# Mutating a nanobody against the bacterial UPF0102 protein KC871_01170

Target: MNTTQVGRQAEQAAVQWLLQNGYQIIDQNWQTRWCEIDIITKKANVIFFVEVRYRRNDAWGDGIDSITPRKLQQMQFAAELWLTQAKWSHDASLCAMAVAGQPPVVSAFIEL

Starting nanobody: QVKLQQSGGGLVQPGGSLRLSCAASESIGSSSLVGWYRQAPGNQRELVATILSLGEAFYADSVKGRFTISRDNAKNTVYLQMNNLEPGDTAVYYCNLKRLLVSSRFRAYWGQGTQVTVSS

Folding the sequences together gives this model.
Amino acid sequence: MNTTQVGRQAEQAAVQWLLQNGYQIIDQNWQTRWCEIDIITKKANVIFFVEVRYRRNDAWGDGIDSITPRKLQQMQFAAELWLTQAKWSHDASLCAMAVAGQPPVVSAFIEL
Amino acid sequence: QVKLQQSGGGLVQPGGSLRLSCAASESIGSSSLVGWYRQAPGNQRELVATILSLGEAFYADSVKGRFTISRDNAKNTVYLQMNNLEPGDTAVYYCNLKRLLVSSRFRAYWGQGTQVTVSS
Repeated sequence: MNTTQVGRQAEQAAVQWLLQNGYQIIDQNWQTRWCEIDIITKKANVIFFVEVRYRRNDAWGDGIDSITPRKLQQMQFAAELWLTQAKWSHDASLCAMAVAGQPPVVSAFIEL
Repeated sequence: QVKLQQSGGGLVQPGGSLRLSCAASESIGSSSLVGWYRQAPGNQRELVATILSLGEAFYADSVKGRFTISRDNAKNTVYLQMNNLEPGDTAVYYCNLKRLLVSSRFRAYWGQGTQVTVSS
């Protein structure tokens, strides 16, 4: 299985986990010329912006823990842009999802 | 709860200028997304301008080059400078603040609205 197929499977696992946990998928791989968001999802009138981090092995100290201040600022920028374009009038949250292994399995979903 | 108090609207001739203000009851800090929206009768509310928490500004195509959004964090106030106004700019203008809390939640607030009328 090539790298593109593994990335697709990791994102599919993330989406299935969200659906199983009562989230509605709003968009995937939302892109502009400035930024991108892996998954945009909704639960209980809150929008969740999800960064999906995949690792093949058990070195998970680098997964969600490796979200740098710069990456967090990029996520905040992307979220602010989406919220503006969607005219979302309620709350929202920045999140990360850790996906690991073969086959990919969601190991954590946290608000940052 | 943050309250947003708007001011600065009114009646102006085409080609004229107005400056809208939106004062927040609490610090808006560097963790706030601020925008101006407008709504003319019979139309949907539309985005006019946004200033992101990092300072980047975005504008609707219809107002680019004429409108400038800015923020003064010391005064907890956001401004919309509107130059070269056209009759098509006639609308109620609303400020919107999305404040990023320490829990990475954006909490949304709206101002009460300010009428801008550009005489035809």

The target site comprises a helical face from Gln76 to Thr84, a loop from Lys87 to Asp91, and strand residues including Ala92, Leu94 and Glu111. Numbering is sequential along each chain, with no antibody scheme.

All structures and binding changes here are computed, and none is confirmed by measurement. Each variant is built on the working design, the best so far, and compared with it. Mutations are always in the nanobody.

## Serine 53 to tyrosine, phenylalanine 106 to valine

Does this variant lose predicted affinity?

Prediction: Yes, a great deal, and no reliable complex emerges. Ser53 in CDR2 had hydrogen-bonded to target Gln76 and Glu80, while Phe106 in CDR3 lay against target Glu80, Ala92 and Leu94. Tyrosine may crowd the first site, or valine underfill the second.

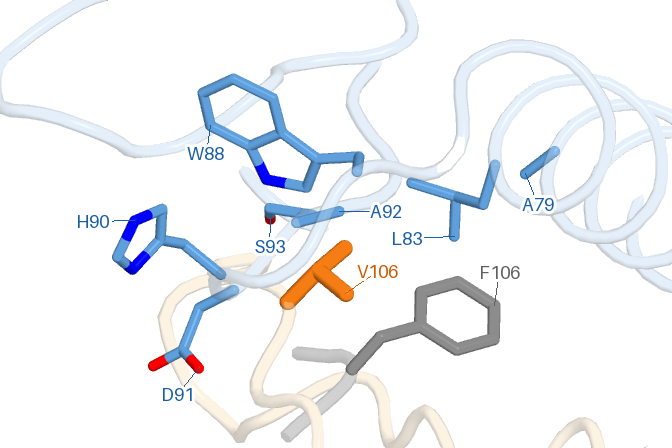
Phenylalanine 106 to valine, overlaid on the earlier pose near target Leu83 and Ala92, with the old side chain gray, the new orange and target residues blue. Each close-up shows one of several predicted models, with close polar atoms joined by dashes; the text goes by what most predictions agree on, which may be fewer bonds.

## Serine 104 to alanine

How does this variant's modelled binding compare?

Prediction: It is tighter. This CDR3 residue keeps its backbone hydrogen bond with target Leu94. It gives up a bond to target Leu112 but now rests against both leucines, which plausibly suit a methyl group. This becomes the working design.

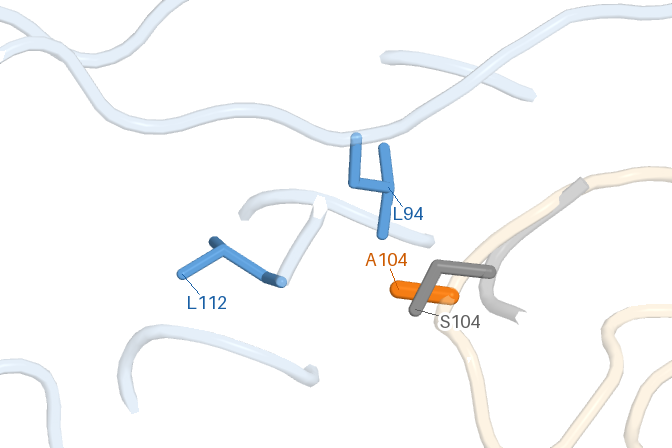
Serine 104 to alanine, beside target Leu94 and Leu112.

## Serine 53 to threonine, phenylalanine 106 to tyrosine

Is this pair likely to make the nanobody stickier?

Prediction: No, likely less sticky. Thr53 keeps the bonds to target Glu80. Tyr106 adds another but loses contact with target Ala79 and Leu83. Neither mutation can be blamed alone.

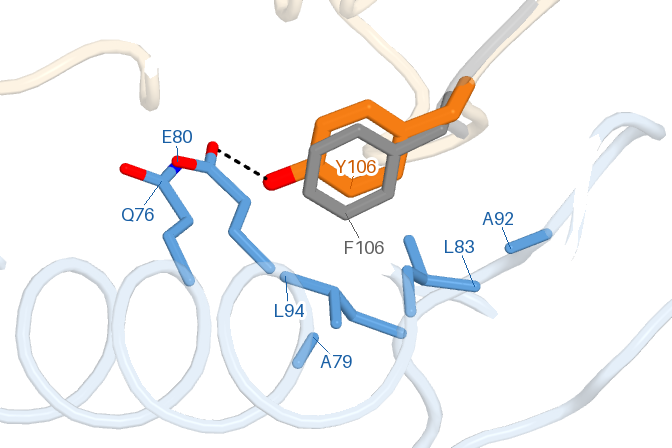
Phenylalanine 106 to tyrosine, among target Ala79, Glu80, Leu83 and Leu94.

## Serine 53 to threonine, alanine 108 to serine

Is this variant expected to be a worse binder?

Prediction: Yes, far worse, with no dependable pose. Ala108 in CDR3 had touched target His90 and bonded through its backbone to target Asp91. Both mutations add bulk at hydrogen-bonding positions, possibly straining the fit.

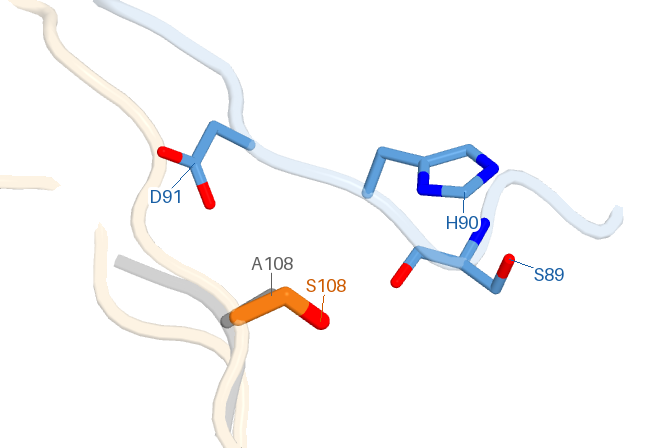
Alanine 108 to serine, overlaid on the earlier pose near target His90 and Asp91.

## Leucine 100 to phenylalanine, phenylalanine 106 to tyrosine

Do these mutations cost predicted affinity?

Prediction: Yes, heavily, and the placement becomes uncertain. Leu100 in CDR3 had leaned on target Gln76. Enlarging it together with residue 106 may overcrowd the space beside the target helix.

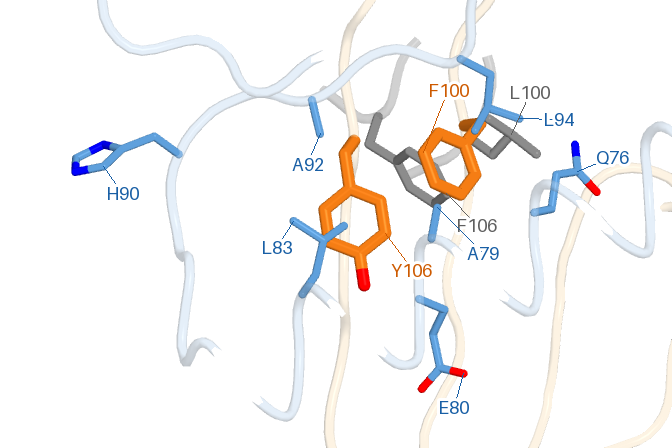
Leucine 100 to phenylalanine and phenylalanine 106 to tyrosine, near target Gln76, Glu80 and Leu94.

## Serine 53 to threonine, leucine 100 to phenylalanine, serine 103 to threonine

How does this variant bind in the model?

Prediction: Much more weakly, without a trustworthy pose. Ser103 in CDR3 had only grazed target Glu111 and Leu112. The other mutations enlarge side chains facing the target helix, but their separate effects are unknown.

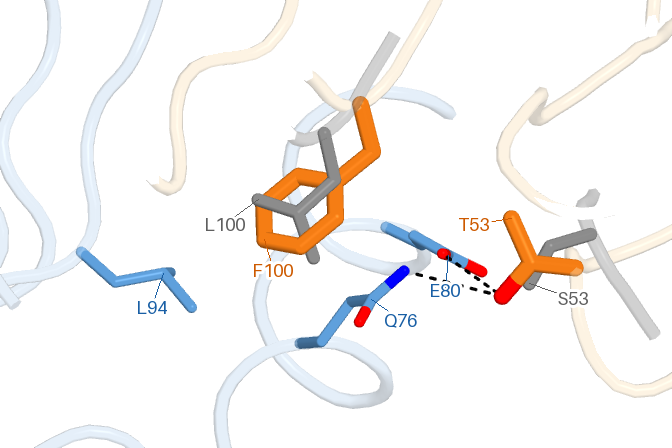
Serine 53 to threonine and leucine 100 to phenylalanine, near target Gln76 and Glu80.

## Serine 31 to isoleucine, phenylalanine 106 to aspartate

Is this variant likely to be stickier?

Prediction: No, likely less sticky. Ser31 in CDR1 had just brushed target Gln76, and neither new residue holds a lasting contact. Nanobody Leu100 shifts onto target Leu83, Ala92 and Leu94, and Ala104 loses its backbone bond. Aspartate probably suits neither the ring's nonpolar patch nor the acidic target Glu80.

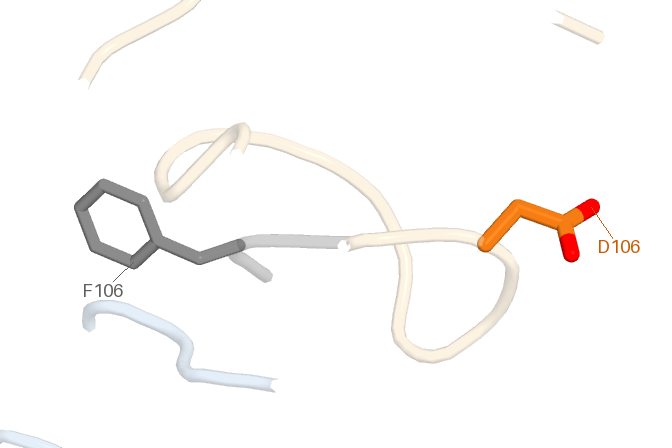
Phenylalanine 106 to aspartate, with the old nanobody overlaid on the new pose and no target residue close enough to draw.

## Serine 103 to threonine

Is predicted binding worse with this mutation alone?

Prediction: Yes, it is worse. Both side chains only skim target Glu111 and Leu112, so the contacts do not explain the loss.

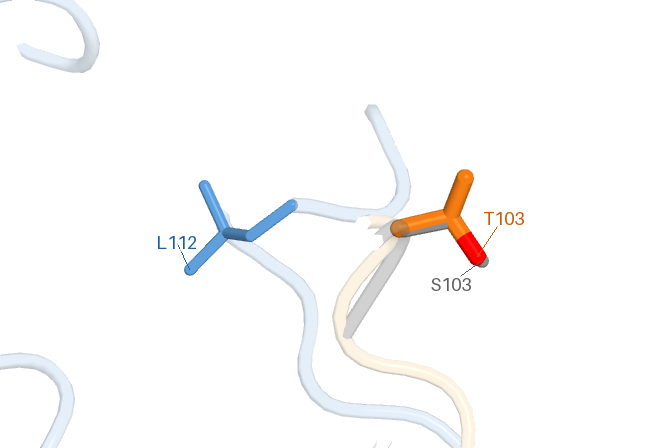
Serine 103 to threonine, beside target Leu112.

## Leucine 54 to threonine, serine 103 to threonine, phenylalanine 106 to tyrosine

Does this variant lose predicted affinity?

Prediction: No, it gains affinity. Thr54 in CDR2 settles against target Phe77, which leucine hardly reached. Tyr106 hydrogen-bonds to target Glu80 while staying on target Ala92 and Leu94, and Thr103 remains peripheral. Credit cannot be divided, and all three pass into the working design.

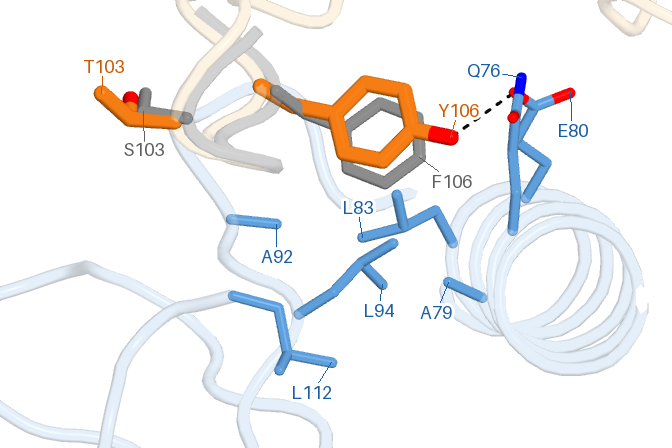
Phenylalanine 106 to tyrosine and serine 103 to threonine, with target Glu80, Leu94 and Leu112.

## Leucine 52 to serine

How does this variant's modelled binding compare?

Prediction: It is about the same. This CDR2 residue largely withdraws from target Glu80, and some other contacts lapse. A new hydrogen bond from nanobody Thr50 to target Thr84 may compensate. The working design keeps leucine.

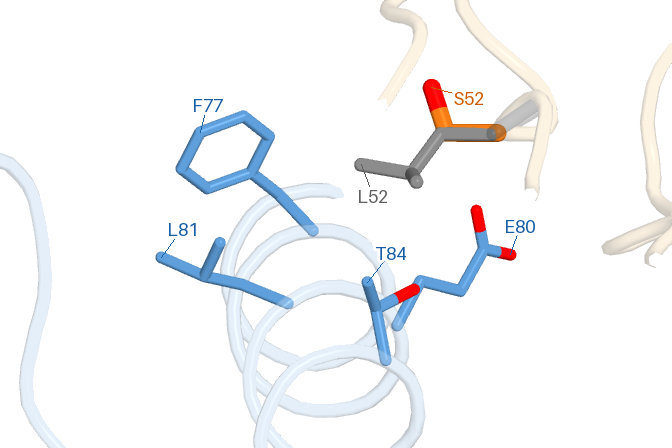
Leucine 52 to serine, near target Phe77 and Glu80.

## Leucine 33 to aspartate, tyrosine 106 to arginine

Is this pair likely to make the nanobody stickier?

Prediction: No, likely far less sticky, with no convincing pose. Leu33 in CDR1 had covered target Glu80 and Leu83, where aspartate could be repelled. Arginine might pair with that glutamate, but it removes the ring from target Ala92 and Leu94.

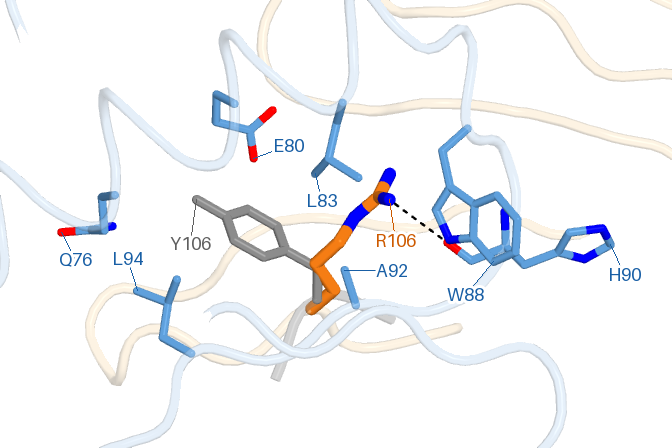
Tyrosine 106 to arginine, near target Glu80, Ala92 and Leu94.

## Serine 53 to asparagine

Is this variant expected to be a worse binder?

Prediction: Yes, far worse. Serine had bonded to target Gln76 and Glu80, whereas asparagine keeps no stable contact. Polarity alone seems insufficient here, and serine's small size and short reach probably matter.

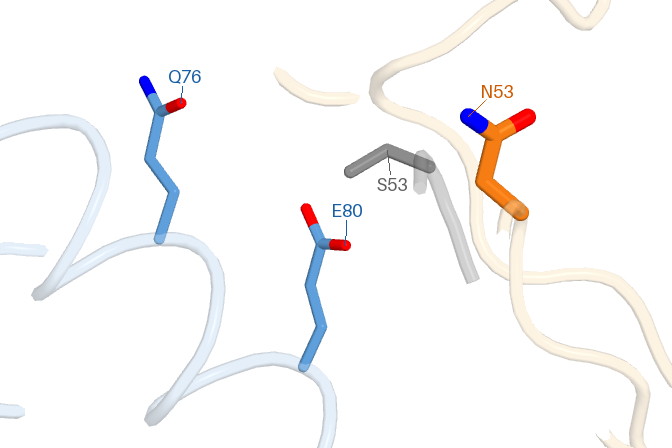
Serine 53 to asparagine, beside target Gln76 and Glu80.

## Phenylalanine 58 to glutamine

Does this mutation cost predicted affinity?

Prediction: Yes, affinity is lost. The CDR2 ring had spanned target Leu81 and Thr84, while glutamine reaches only Thr84. Hydrogen bonds come and go elsewhere, but uncovering the nonpolar leucine is a plausible cause.

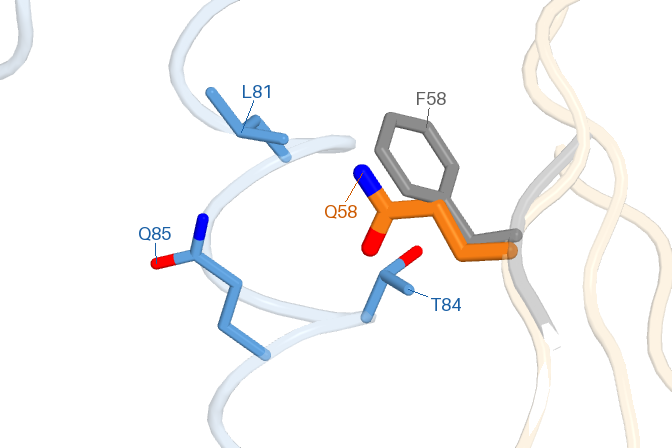
Phenylalanine 58 to glutamine, near target Leu81 and Thr84.

## Leucine 52 to methionine, alanine 108 to tyrosine

How does this variant bind in the model?

Prediction: Far more weakly, and its pose is unresolved. Leu52 had rested on target Glu80, and Ala108 against the target loop at His90 and Asp91. Tyrosine may be too large there, though methionine's part is unknown.

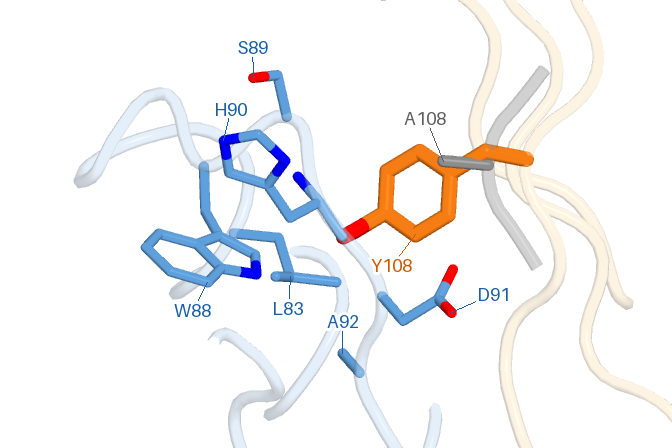
Alanine 108 to tyrosine, near target Trp88, His90 and Asp91.

## Lysine 98 to leucine

Is this variant likely to be stickier?

Prediction: No, likely unchanged. Lys98 in CDR3 bonds to the backbone of target Trp88 and lies against Trp88 and Ser89. Leucine makes only glancing contacts, while nanobody Thr50 gains a bond to target Thr84. Lysine seems dispensable, but stays in the working design.

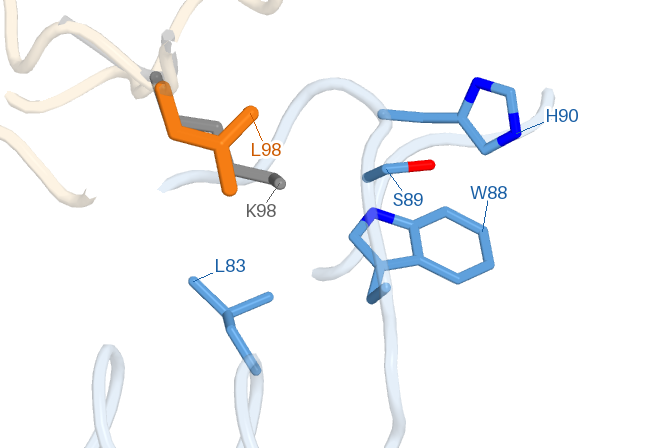
Lysine 98 to leucine, near target Trp88 and Ser89.

## Asparagine 96 to glutamine, alanine 104 to glycine

Is predicted binding worse with this pair?

Prediction: No, it is better. Gln96 in CDR3 retains the bond to the backbone of target Ser89. Gly104 sheds its packing but keeps the backbone bond with target Leu94, which nanobody Leu100 now touches. Glycine may make room, though neither mutation is isolated. Both join the working design.

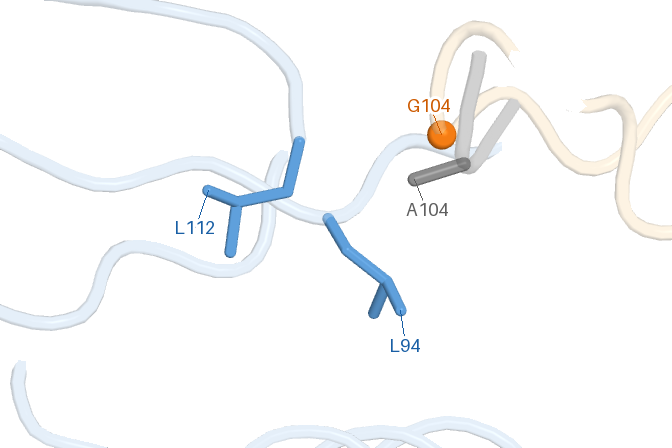
Alanine 104 to glycine, beside target Leu94 and Leu112.

## Serine 53 to threonine, glycine 104 to alanine

Does this variant lose predicted affinity?

Prediction: Yes, sharply. Thr53 still bonds to target Glu80, and Ala104 touches target Leu112, but nanobody Leu100 leaves target Leu94. Threonine at 53 recurs in losing variants, so suspicion falls there, although it never appears alone.

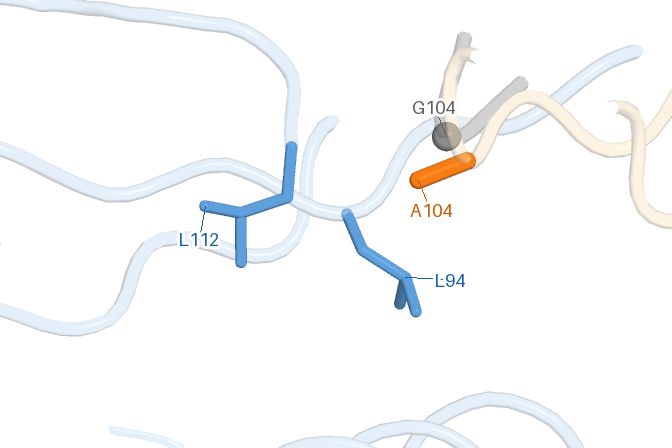
Glycine 104 to alanine, beside target Leu94 and Leu112.

## Leucine 100 to phenylalanine

How does this variant's modelled binding compare?

Prediction: It is weaker. Both side chains contact target Gln76 and Leu94, so no lost partner explains the drop. The rigid ring may fit less well, consistent with the earlier variants carrying it.

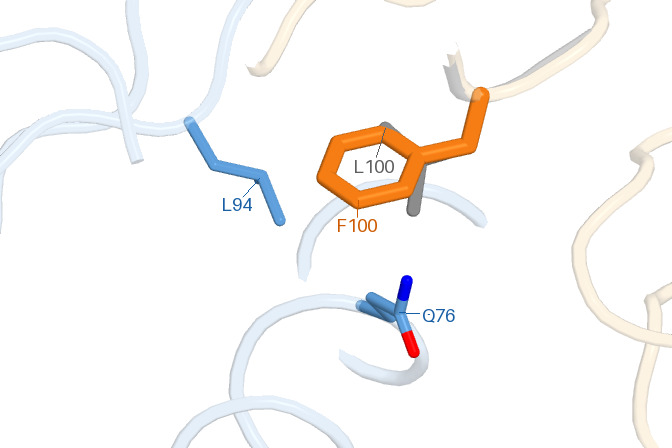
Leucine 100 to phenylalanine, with target Gln76 and Leu94.

## The resulting design

The best design overall carries Thr54, Gln96, Thr103, Gly104 and Tyr106. It is predicted to bind far better than the starting nanobody, with a confidently modelled interface.

Final sequence: QVKLQQSGGGLVQPGGSLRLSCAASESIGSSSLVGWYRQAPGNQRELVATILSTGEAFYADSVKGRFTISRDNAKNTVYLQMNNLEPGDTAVYYCQLKRLLVTGRYRAYWGQGTQVTVSS

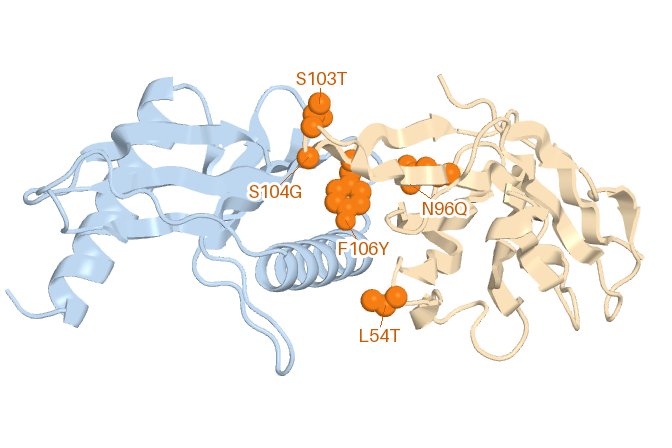
The whole final complex, with the target pale blue, the nanobody pale orange and side chains that differ from the start as orange spheres.

## What does this target want from a binder?

On the helix, the predictions favor nanobody Ser53 bonding to target Glu80, and an aromatic ring at 106 covering target Ala92 and Leu94. They also favor Phe58 over target Leu81 and leucine at 100. The best design keeps Leu33 on target Leu83 and sets Thr54 against target Phe77.

Along the strands, they favor a very small residue at nanobody 104, with the backbones of 104 and 106 bonding to target Leu94 and Ala92. Nanobody Arg105 and Arg107 form salt bridges with target Glu111 and Asp91, though neither is tested by mutation. Positions 52 and 98 each tolerate a change of chemistry.

The predictions discourage larger residues at nanobody 53 and a ring at 100. They also disfavor charge at 33 or 106, valine at 106, and anything larger than alanine at 108, though that evidence comes only from combined mutations.